A nanobody against a DUF1641 domain-containing protein, one mutation at a time

The target is a DUF1641 domain-containing protein from Carnobacteriaceae, and the binder is a nanobody of 125 residues. Residues are numbered sequentially along each chain as shown.

Target sequence: MENKLVKSFSETILNDDLKAISGELLEASLDSIVDSEVLQKVPIVGTLLAIGKTGMILKNRNLIRQTLQFMHELNNRSIDEEKKVEFSERIQAGDKRAQEEIERIMLILDSTIDLEKSIILARLVAAYINEIISYAEFHELTDILNRFYLSDKQMLLQIRTSIITDSIGQEIYRVERLTGMGLIDATLKMVSFSNEVGRQDKYVSISSIGMLFCDIGFSGDRV

Starting nanobody sequence: QVQLVESGGGSVQAGGSLRLSCAASGQISSFYLMGWFRQAPGKEREGVAALIVSDGNTYYADSVKGRFTVSLDNAKNTVYLQMNSLKPEDTALYYCAAEEVLSYSYRNYLYKWYWGQGTQVTVSA

Predicted starting complex, target first:
């Protein structure tokens, strides 16, 4: 079962023959997905439908939808063909690291409800296959993605682009949350204390891992 | 070597408009972002508007949002800042800037900033 899922997933995400199908699948409803001859030919869809046959179709709807969005984005990324083949061959050979990488990807897709996270994950995976980021960096960035609040995206990018450089006028819980994720650095700003008590302003800047998360994860968003 | 040259600064009455231009002398395709910063006398330099080159997404300081628009003309290697409904507090030296990312490793993340010489904007009450 686990090996069959990993095999079906790899046949789905790195298959150039499926690129045209992925565009149509993004607009399909989940009910249309289960009745579609086109979707049933997608290896991971067929495998998940078979597993969910006993009335667990709702649990598999999210994974199918997230996987299809992930596949669409990954297939539209520029991936070095030689490195793509090497990655696929590691999976087929039963390489332990490659199987753990696929299992990690599938667990994240299964646990997220936001299609935007599947898009970000695809960009991280493409960067990893292209060797732009290391194994350790890929794991750290996917850990961050799994916990990331998409509602923090705008402030994170304002900090990444240096539009925001301090906490003045900002929602403090959001600054604290981004700091706790390791995506920004916050240091005490020695501003004059007015007659008002209790607020400490901070300098904020993007961290090294925050730069990487933004520059890879949010690259290519359409306006 | 890339050079950034600003133009379009000047004096205007409150409520007026100005358009700043920033021409890059080299290829801008290697930049992560291009944008505008400003510095008023006695204040720290602050970000005004930024544009991510690869996708055209834009970001603005709250103080200018809805009044200022940043845009990019790829054919001319030029970024613009359209400034509408100008206020006296917009008075500053405006800098064009660009960031190029040289290396994507969080242990050795390398980037380089390019800065123009600045163009003065003065808004009279």
């Amino acid at each position: 079962m686990e090996n069959k899922l990993v095999k079906s997933f790899s046949e789905t995400i790195l298959n150039d023959d499926l690129k045209a199908i992925s565009g149509e699948l993004l607009e399909a409803s989940l009910d249309s997905i289960v009745d579609s001859e086109v979707l049933q030919k997608v290896p991971i869809v067929g495998t998940l439908l078979a597993i969910g046959k006993t009335g667990m179709i709702l649990k598999n709807r999210n994974l199918i939808r997230q996987t299809l969005q992930f596949m669409h984005e990954l297939n539209n990324r520029s991936i070095d063909e030689e490195k793509k083949v090497e990655f696929s061959e590691r999976i087929q050979a039963g390489d332990k690291r490659a199987q753990e990488e696929i299992e990690r990807i599938m667990l994240i897709l299964d646990s997220t409800i936001d299609l935007e996270k599947s898009i970000i994950l695809a960009r991280l995976v493409a960067a990893y296959i292209n060797e732009i980021i290391s194994y350790a960096e890929f794991h750290e960035l996917t850990d961050i993605l799994n916990r990331f609040y998409l509602s923090d995206k705008q402030m994170l990018l304002q900090i990444r682009t240096s539009i925001i450089t301090d906490s003045i006028g900002q929602e403090i819980y959001r600054v604290e949350r981004l700091t706790g994720m390791g995506l920004i650095d916050a240091t005490l700003k020695m501003v004059s204390f007015s007659n008002e008590v209790g607020r400490q302003d901070k300098y904020v800047s993007i961290s090294s891992i925050g730069m990487l998360f933004c520059d890879i994860g949010f690259s290519g968003d359409r306006v | 070597q890339v050079q950034l040259v600003e133009s379009g600064g000047g004096s205007v009455q409150a409520g007026g408009s100005l358009r700043l231009s920033c021409a890059a002398s080299g290829q801008i395709s290697s930049f992560y972002l291009m944008g505008w910063f400003r510095q008023a006398p006695g204040k720290e330099r602050e970000g005004v508007a930024a544009l991510i080159v690869s996708d055209g997404n834009t970001y603005y300081a709250d103080s200018v949002k809805g009044r200022f628009t940043v845009s990019l003309d790829n054919a001319k290697n030029t970024v613009y800042l359209q400034m509408n409904s100008l206020k006296p507090e917009d008075t500053a030296l405006y800098y064009c800037a660009a960031e190029e990312v040289l290396s994507y490793s969080y242990r050795n993340y390398l980037y380089k900033w390019y800065w123009g010489q600045g163009t003065q904007v003065t808004v009279s009450a």

The structures and the outcomes described here are all computed: they reflect how good each interface was predicted to be, and no experiment stands behind them.

Next to the starting design, the A50T candidate was predicted to bind the target better. Position 50 is in CDR2, where the binder's A50 packed against T161, at the end of a target helix, and I163 in the loop that follows. T50 kept the packing on I163 and added a hydrogen bond to T161. The likely reason is the new hydroxyl, which gave a polar neighbor something to pair with. Nearby, the binder's I52 and Y59 also came to rest on T161, although Y60 lost a backbone hydrogen bond to Q158. This candidate became the parent.

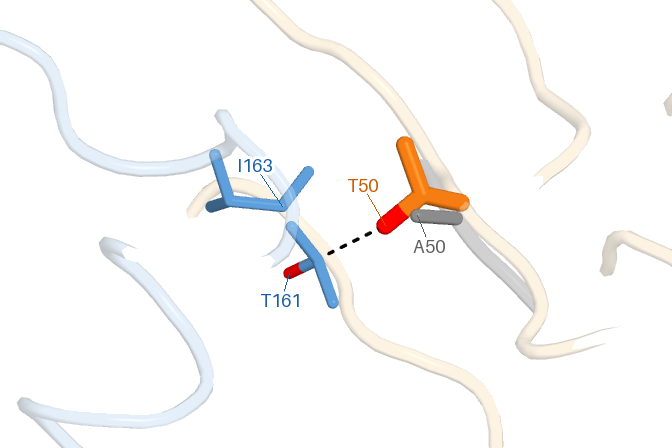
A50T, with the old side chain in gray, the new one in orange, and target residues T161 and I163 in blue. In every panel, a dashed line is a polar contact in that particular model; the discussion ignores those that don't recur across predictions.

S54T and D55N, made together in CDR2, were predicted to strengthen binding to the target. In the parent, both residues only grazed the target loop around S219 to R222. T54 still made no lasting contact, but N55 formed a hydrogen bond from its own backbone to R222. Y59 also gained packing on I163, and T50 now bonded to the backbone of T161. The new contacts suggest position 55 mattered more, but with two mutations made at once, neither can be given the credit. The double mutant became the parent.

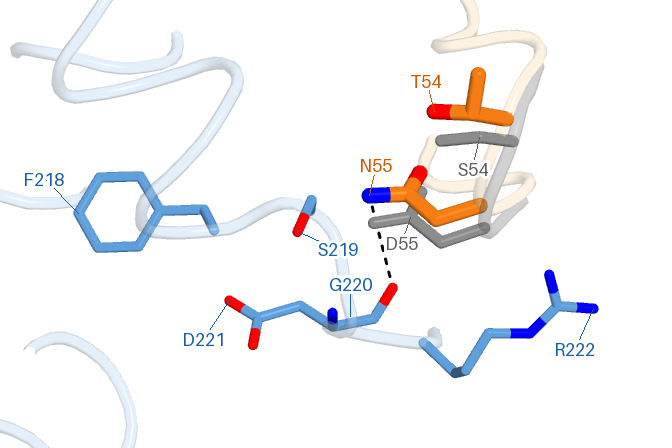
S54T and D55N beside target residues F218, S219, G220, D221 and R222.

The candidate with L33G and Y106S was scored, and the predicted verdict was strongly detrimental. In the parent, L33 of CDR1 packed on T161, while Y106 of CDR3 lay against E137, I209 and L212 and made a backbone hydrogen bond to E137. Neither replacement could be placed with confidence, so its contacts can't be read. A reasonable inference is that the interface missed the nonpolar bulk, since both mutations swapped a large side chain for a tiny one. Which loss counted more is unknown. The parent was kept.

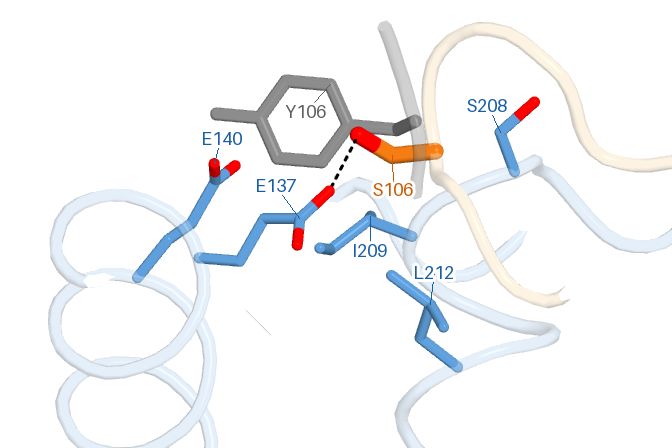
Y106S near target residues E137, E140, S208, I209 and L212.

Next to the parent, the N55D and E99Q candidate was predicted to bind the target worse. N55D restored the original aspartate in CDR2: the backbone hydrogen bond to R222 disappeared, and D55 packed on G220 instead. In CDR3, E99 had formed a salt bridge with the target's R160, and Q99 managed only a hydrogen bond. Glutamine is about the same size as glutamate but has no charge, so a weaker attraction to R160 probably contributed. The two effects can't be separated here. The parent stayed in place.

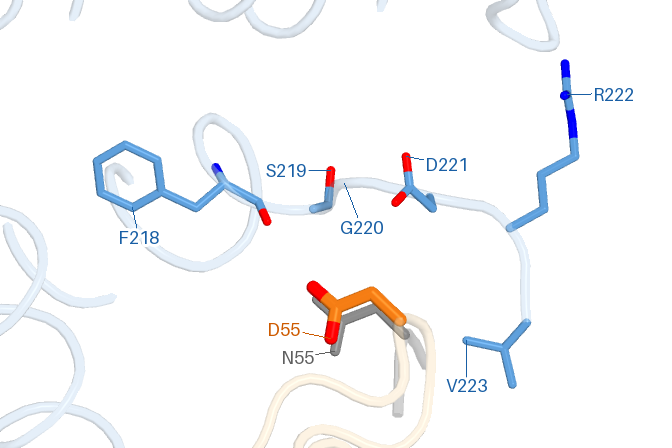
N55D near target residues F218, S219, G220, D221, R222 and V223.

Y32R and I52T together were predicted to weaken binding to the target by a wide margin. Y32, in CDR1, packed on R160 and D215 and also hydrogen-bonded to D215. I52, in CDR2, packed on T161. Neither new side chain had a confident position in the model. One plausible problem is charge, because an arginine at 32 would bring a second positive group close to R160. I52T also gave up nonpolar surface, so the blame may be shared. The parent was unchanged.

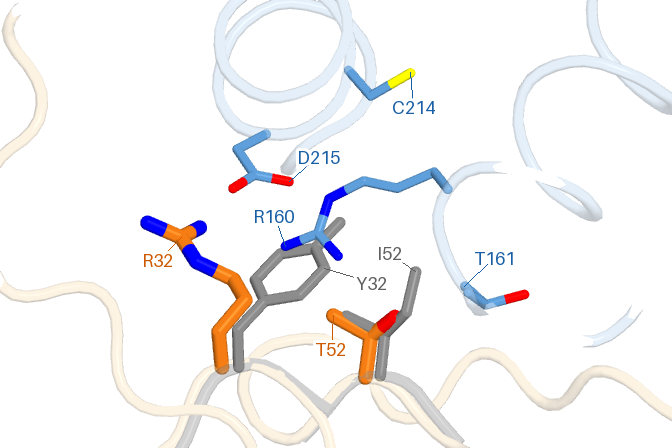
Y32R and I52T near target residues R160, T161, C214 and D215.

The G56L candidate was scored, and the predicted verdict was inconsequential. G56 sits near the tip of CDR2 and did no more than brush R222 in the parent. The much larger leucine found no stable partner on the target either. A bigger nonpolar side chain presumably helps only where there is a surface for it to cover, and none was within reach here. With no gain predicted, the parent carried on.

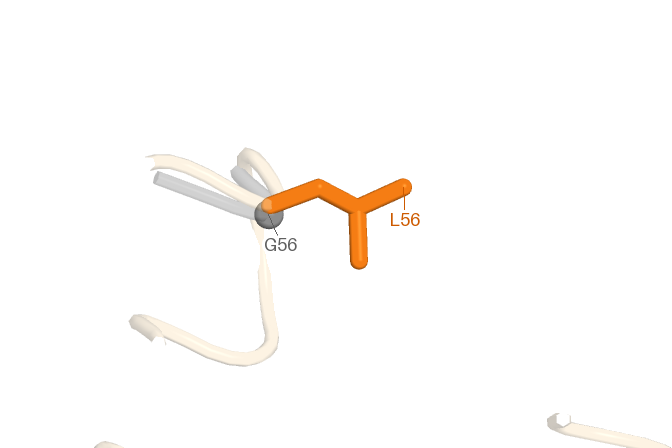
G56L, with no target residue close enough to be drawn.

Next to the parent, the Y32L and S105T candidate was predicted to bind the target far worse. L32 still packed on D215, but it lost both the contact with R160 and the hydrogen bond to D215. In CDR3, S105 had hydrogen-bonded to E137, and T105 was left with only light touches there. Y106 also lost its packing on E137. Leucine has no polar group to offer an aspartate, which probably hurt at position 32, although the change at 105 may have added to the damage. The parent remained.

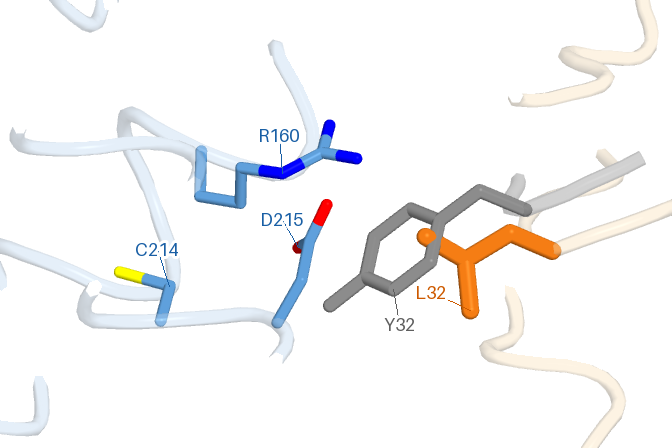
Y32L near target residues R160, C214 and D215.

L33I and I52L, two swaps between aliphatic side chains of equal size, were predicted to weaken binding to the target. I33 kept its packing on T161 and reached R160 as well, whereas L52 made only slight contact with T161, where I52 had packed firmly. Y59 also lost its hold on I163. Since I33 held its ground, the poorer fit at 52 is the likelier cause, though the pair was never split. Some hydrogen bonds were gained, including one from T54 to the backbone of S219, evidently without making up the difference. The parent was retained.

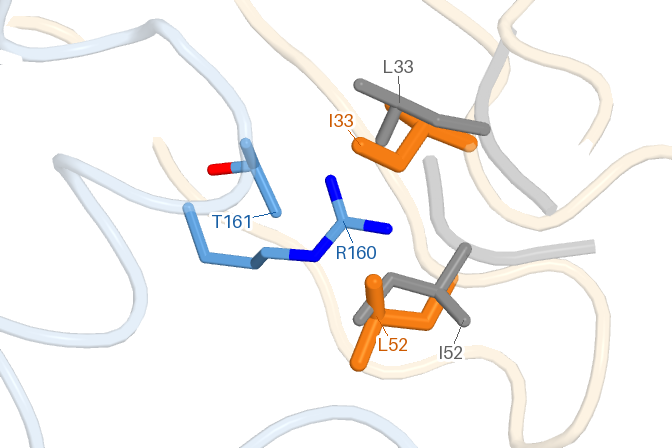
L33I and I52L near target residues R160 and T161.

The candidate with N57S and Y59L was scored, and the predicted verdict was strongly detrimental. Both positions are in CDR2. N57 packed on R222, and S57 merely skimmed D221, R222 and V223. Y59 packed on L157, T161 and I163, while L59 covered L157 and Q158 instead. The hydrogen bond between the binder's E44 and the target's Y203 was lost too. Both new side chains are smaller, so reduced contact area is a fair inference, but the shares can't be divided. The parent was not replaced.

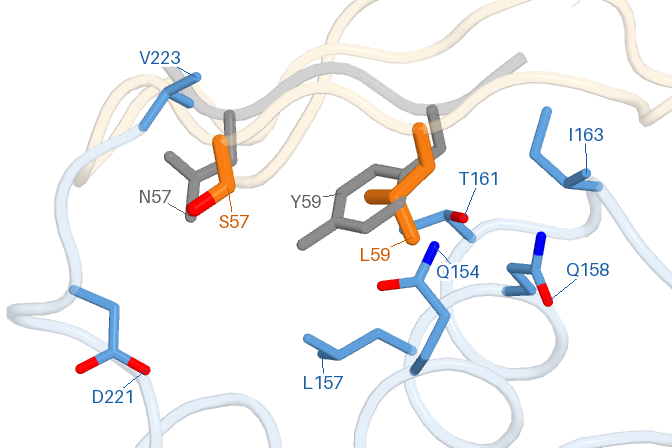
N57S and Y59L near target residues Q154, L157, Q158, T161, I163, D221 and V223.

Next to the parent, the Y59V candidate was predicted to bind the target worse. This mutation was made alone. V59 packed on L157 and Q158 but no longer on T161 or I163, probably because valine is too small to cover what the tyrosine ring did. The losses spread to the neighbors: E44 let go of Y203, T50 lost its bond to the backbone of T161, and I52 stopped packing on T161. A backbone hydrogen bond from Y60 to Q158 returned, but did not offset them. The parent stood.

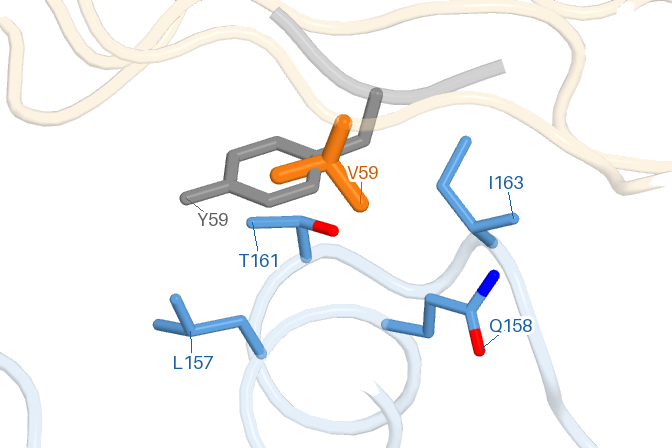
Y59V near target residues L157, Q158, T161 and I163.

Y32N was predicted to weaken binding to the target. Made alone, it shows that position 32 matters in its own right. Asparagine is polar, as tyrosine's hydroxyl is, yet N32 only grazed R160 and D215, with neither the packing nor the hydrogen bond of Y32. The likely lesson is that polarity is not enough here without the size of the aromatic ring. The parent held.

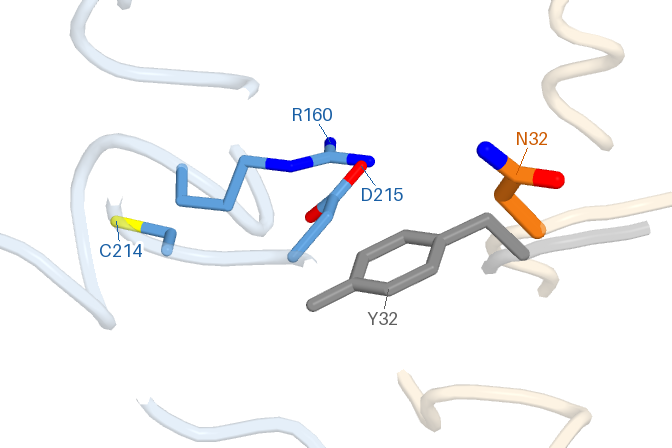
Y32N near target residues R160, C214 and D215.

The L33V candidate was scored, and the predicted verdict was inconsequential. V33 packed on T161 just as L33 had. Around it, T50 now bonded to T161 itself and N55 to the backbone of F218, while Y59 lost its packing on I163. Valine is slightly smaller but equally nonpolar, which probably explains why the exchange was tolerated. Because it brought no predicted gain, the parent kept L33.

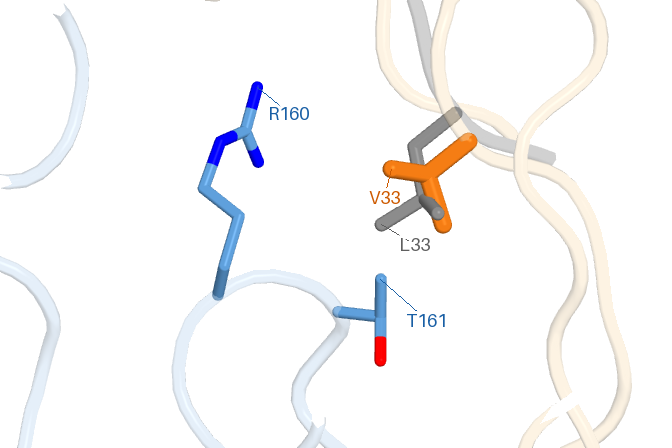
L33V near target residues R160 and T161.

Next to the parent, the Y32K and T50Q candidate was predicted to bind the target far worse. Neither K32 nor Q50 could be placed reliably, so what disappeared is clearer than what replaced it: Y32's contacts with R160 and D215, and T50's hydrogen bond to the backbone of T161 along with its packing on I163. Lysine, like arginine, would put a positive charge near R160, a likely source of repulsion. The longer glutamine may have done harm as well. The parent was left as it was.

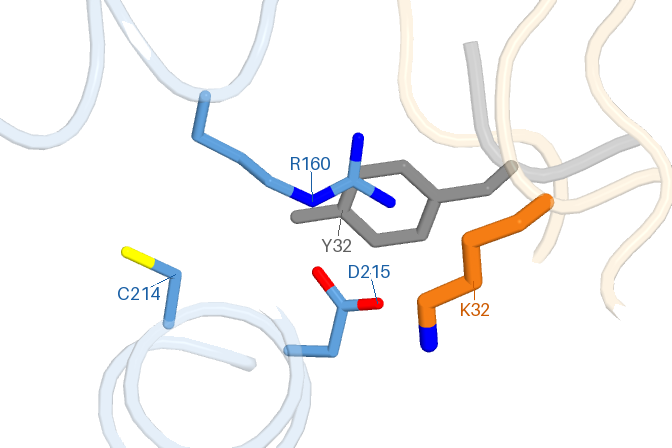
Y32K near target residues R160, C214 and D215.

N57I and Y111M together were predicted to strengthen binding to the target. N57 had packed on R222 alone, and I57 packed on D221, R222 and V223. In CDR3, Y111 and its replacement M111 both packed on M211. The broader contact at 57 fits a larger nonpolar side chain covering more of the loop, V223 included. That makes N57I the likelier contributor, but Y111M was never tested apart from it. This candidate became the new parent.

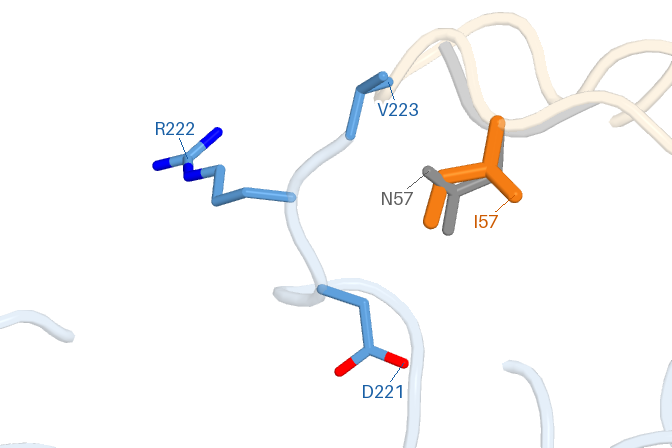
N57I near target residues D221, R222 and V223.

The Y59V candidate, now built on the new parent, was scored, and the predicted verdict was inconsequential. As before, V59 packed on L157 and Q158 instead of reaching T161 and I163, and E44 lost its bond to Y203. This time, though, I52 kept its packing on T161, and T50 both packed on and bonded to T161. The changes at 57 and 111 may have made the interface less dependent on Y59, but the contacts don't settle it. The parent kept its tyrosine.

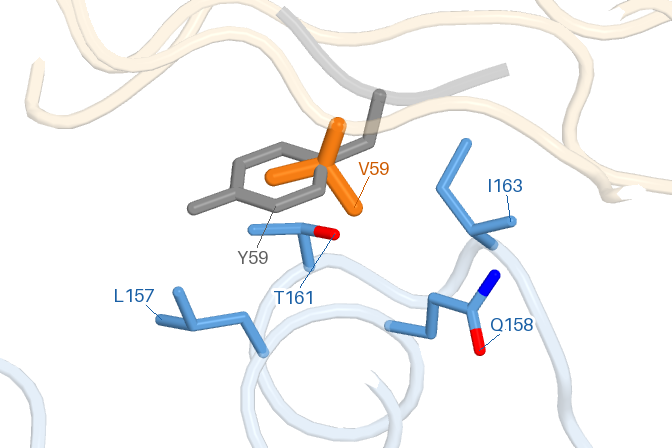
Y59V in the newer parent, near target residues L157, Q158, T161 and I163.

Next to the parent, the T50I candidate was predicted to bind the target far worse. I50 packed on both T161 and I163, so nonpolar contact was not lacking at this position. What went missing was the hydrogen bond to the backbone of T161, along with I52's packing on T161 and I57's on R222. Isoleucine has no hydroxyl, and that loss is the simplest inference, though it may not account for so large a drop. The parent was kept.

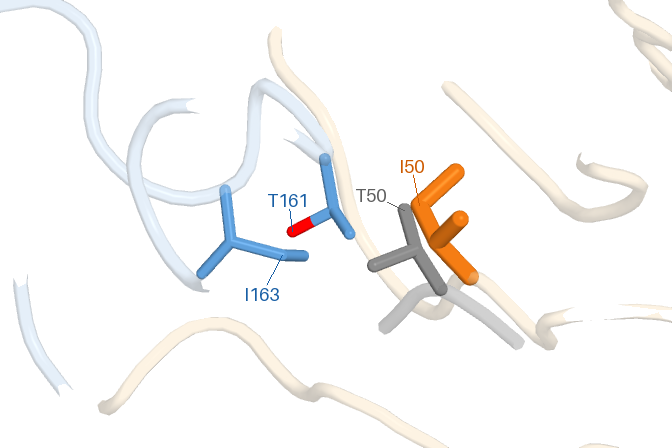
T50I near target residues T161 and I163.

Y59V and K112I together were predicted to leave binding to the target unchanged. V59 packed on L157, Q158, T161 and I163 this time, as the whole binder shifted slightly in the model. Position 112, in CDR3, had no steady contact with the target before or after, so a neutral result there is unsurprising. E44 again lost Y203, and I57 lost R222, while T50 gained contact with T161. These gains and losses apparently balanced. The parent remained the best design.

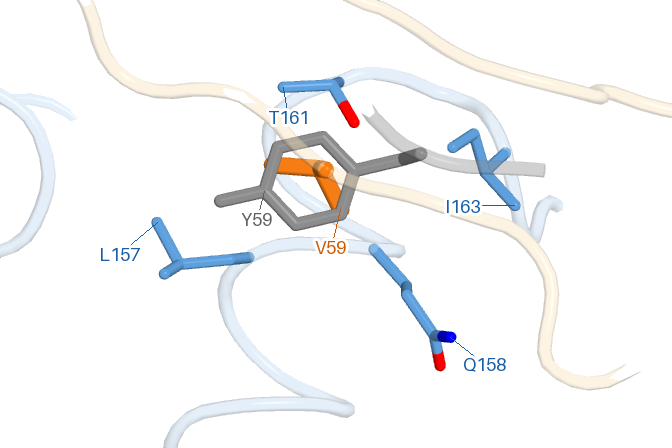
Y59V, from the candidate that also carried K112I, near target residues L157, Q158, T161 and I163.

The overall best is therefore the candidate from the N57I and Y111M trial. It differs from the starting design by A50T, S54T, D55N, N57I and Y111M, and is predicted to bind far better, with moderate confidence in the modelled interface.

Final nanobody sequence: QVQLVESGGGSVQAGGSLRLSCAASGQISSFYLMGWFRQAPGKEREGVATLIVTNGITYYADSVKGRFTVSLDNAKNTVYLQMNSLKPEDTALYYCAAEEVLSYSYRNYLMKWYWGQGTQVTVSA

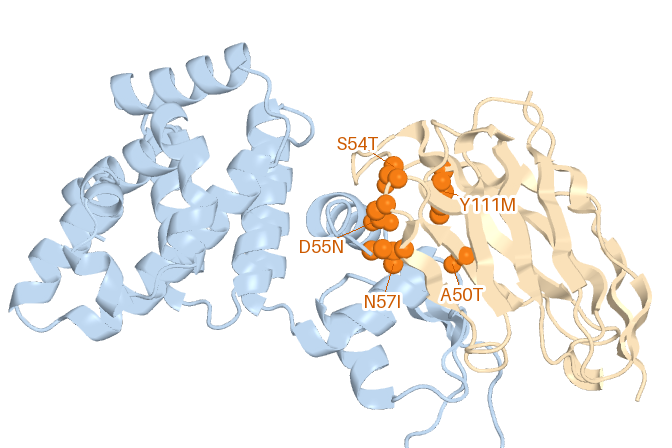
The whole final complex, with the target in pale blue, the binder in pale orange, and the side chains that differ from the start as orange spheres.

Taken together, the predictions favor a binder that meets this target with a mix of aromatic, aliphatic and well-placed polar side chains. Position 32 wants tyrosine, which both packs on R160 and D215 and bonds to D215. Asparagine alone was worse, and leucine, arginine and lysine did badly in pairs. Position 50 wants a small side chain with a hydroxyl: threonine beat alanine, and isoleucine failed despite good packing. Position 33 needs an aliphatic side chain, with leucine and valine equivalent. Position 52 seems to prefer isoleucine, though it was only ever changed alongside another residue.

At 57, a broad nonpolar side chain appears to suit the loop from D221 to V223, and asparagine at 55 looks better than aspartate, but both readings come from paired mutations. Tyrosine at 59 is a safe choice, and valine was tolerated only in the later parent. A negative charge at 99 probably helps by pairing with R160, and S105 and Y106 are best left alone beside E137, again with the doubt that paired mutations bring. The main things to avoid are positive charges near R160, purely nonpolar side chains at 50, and shrinking the residues that cover the target. Adding bulk at 56, where nothing is within reach, is predicted to gain nothing.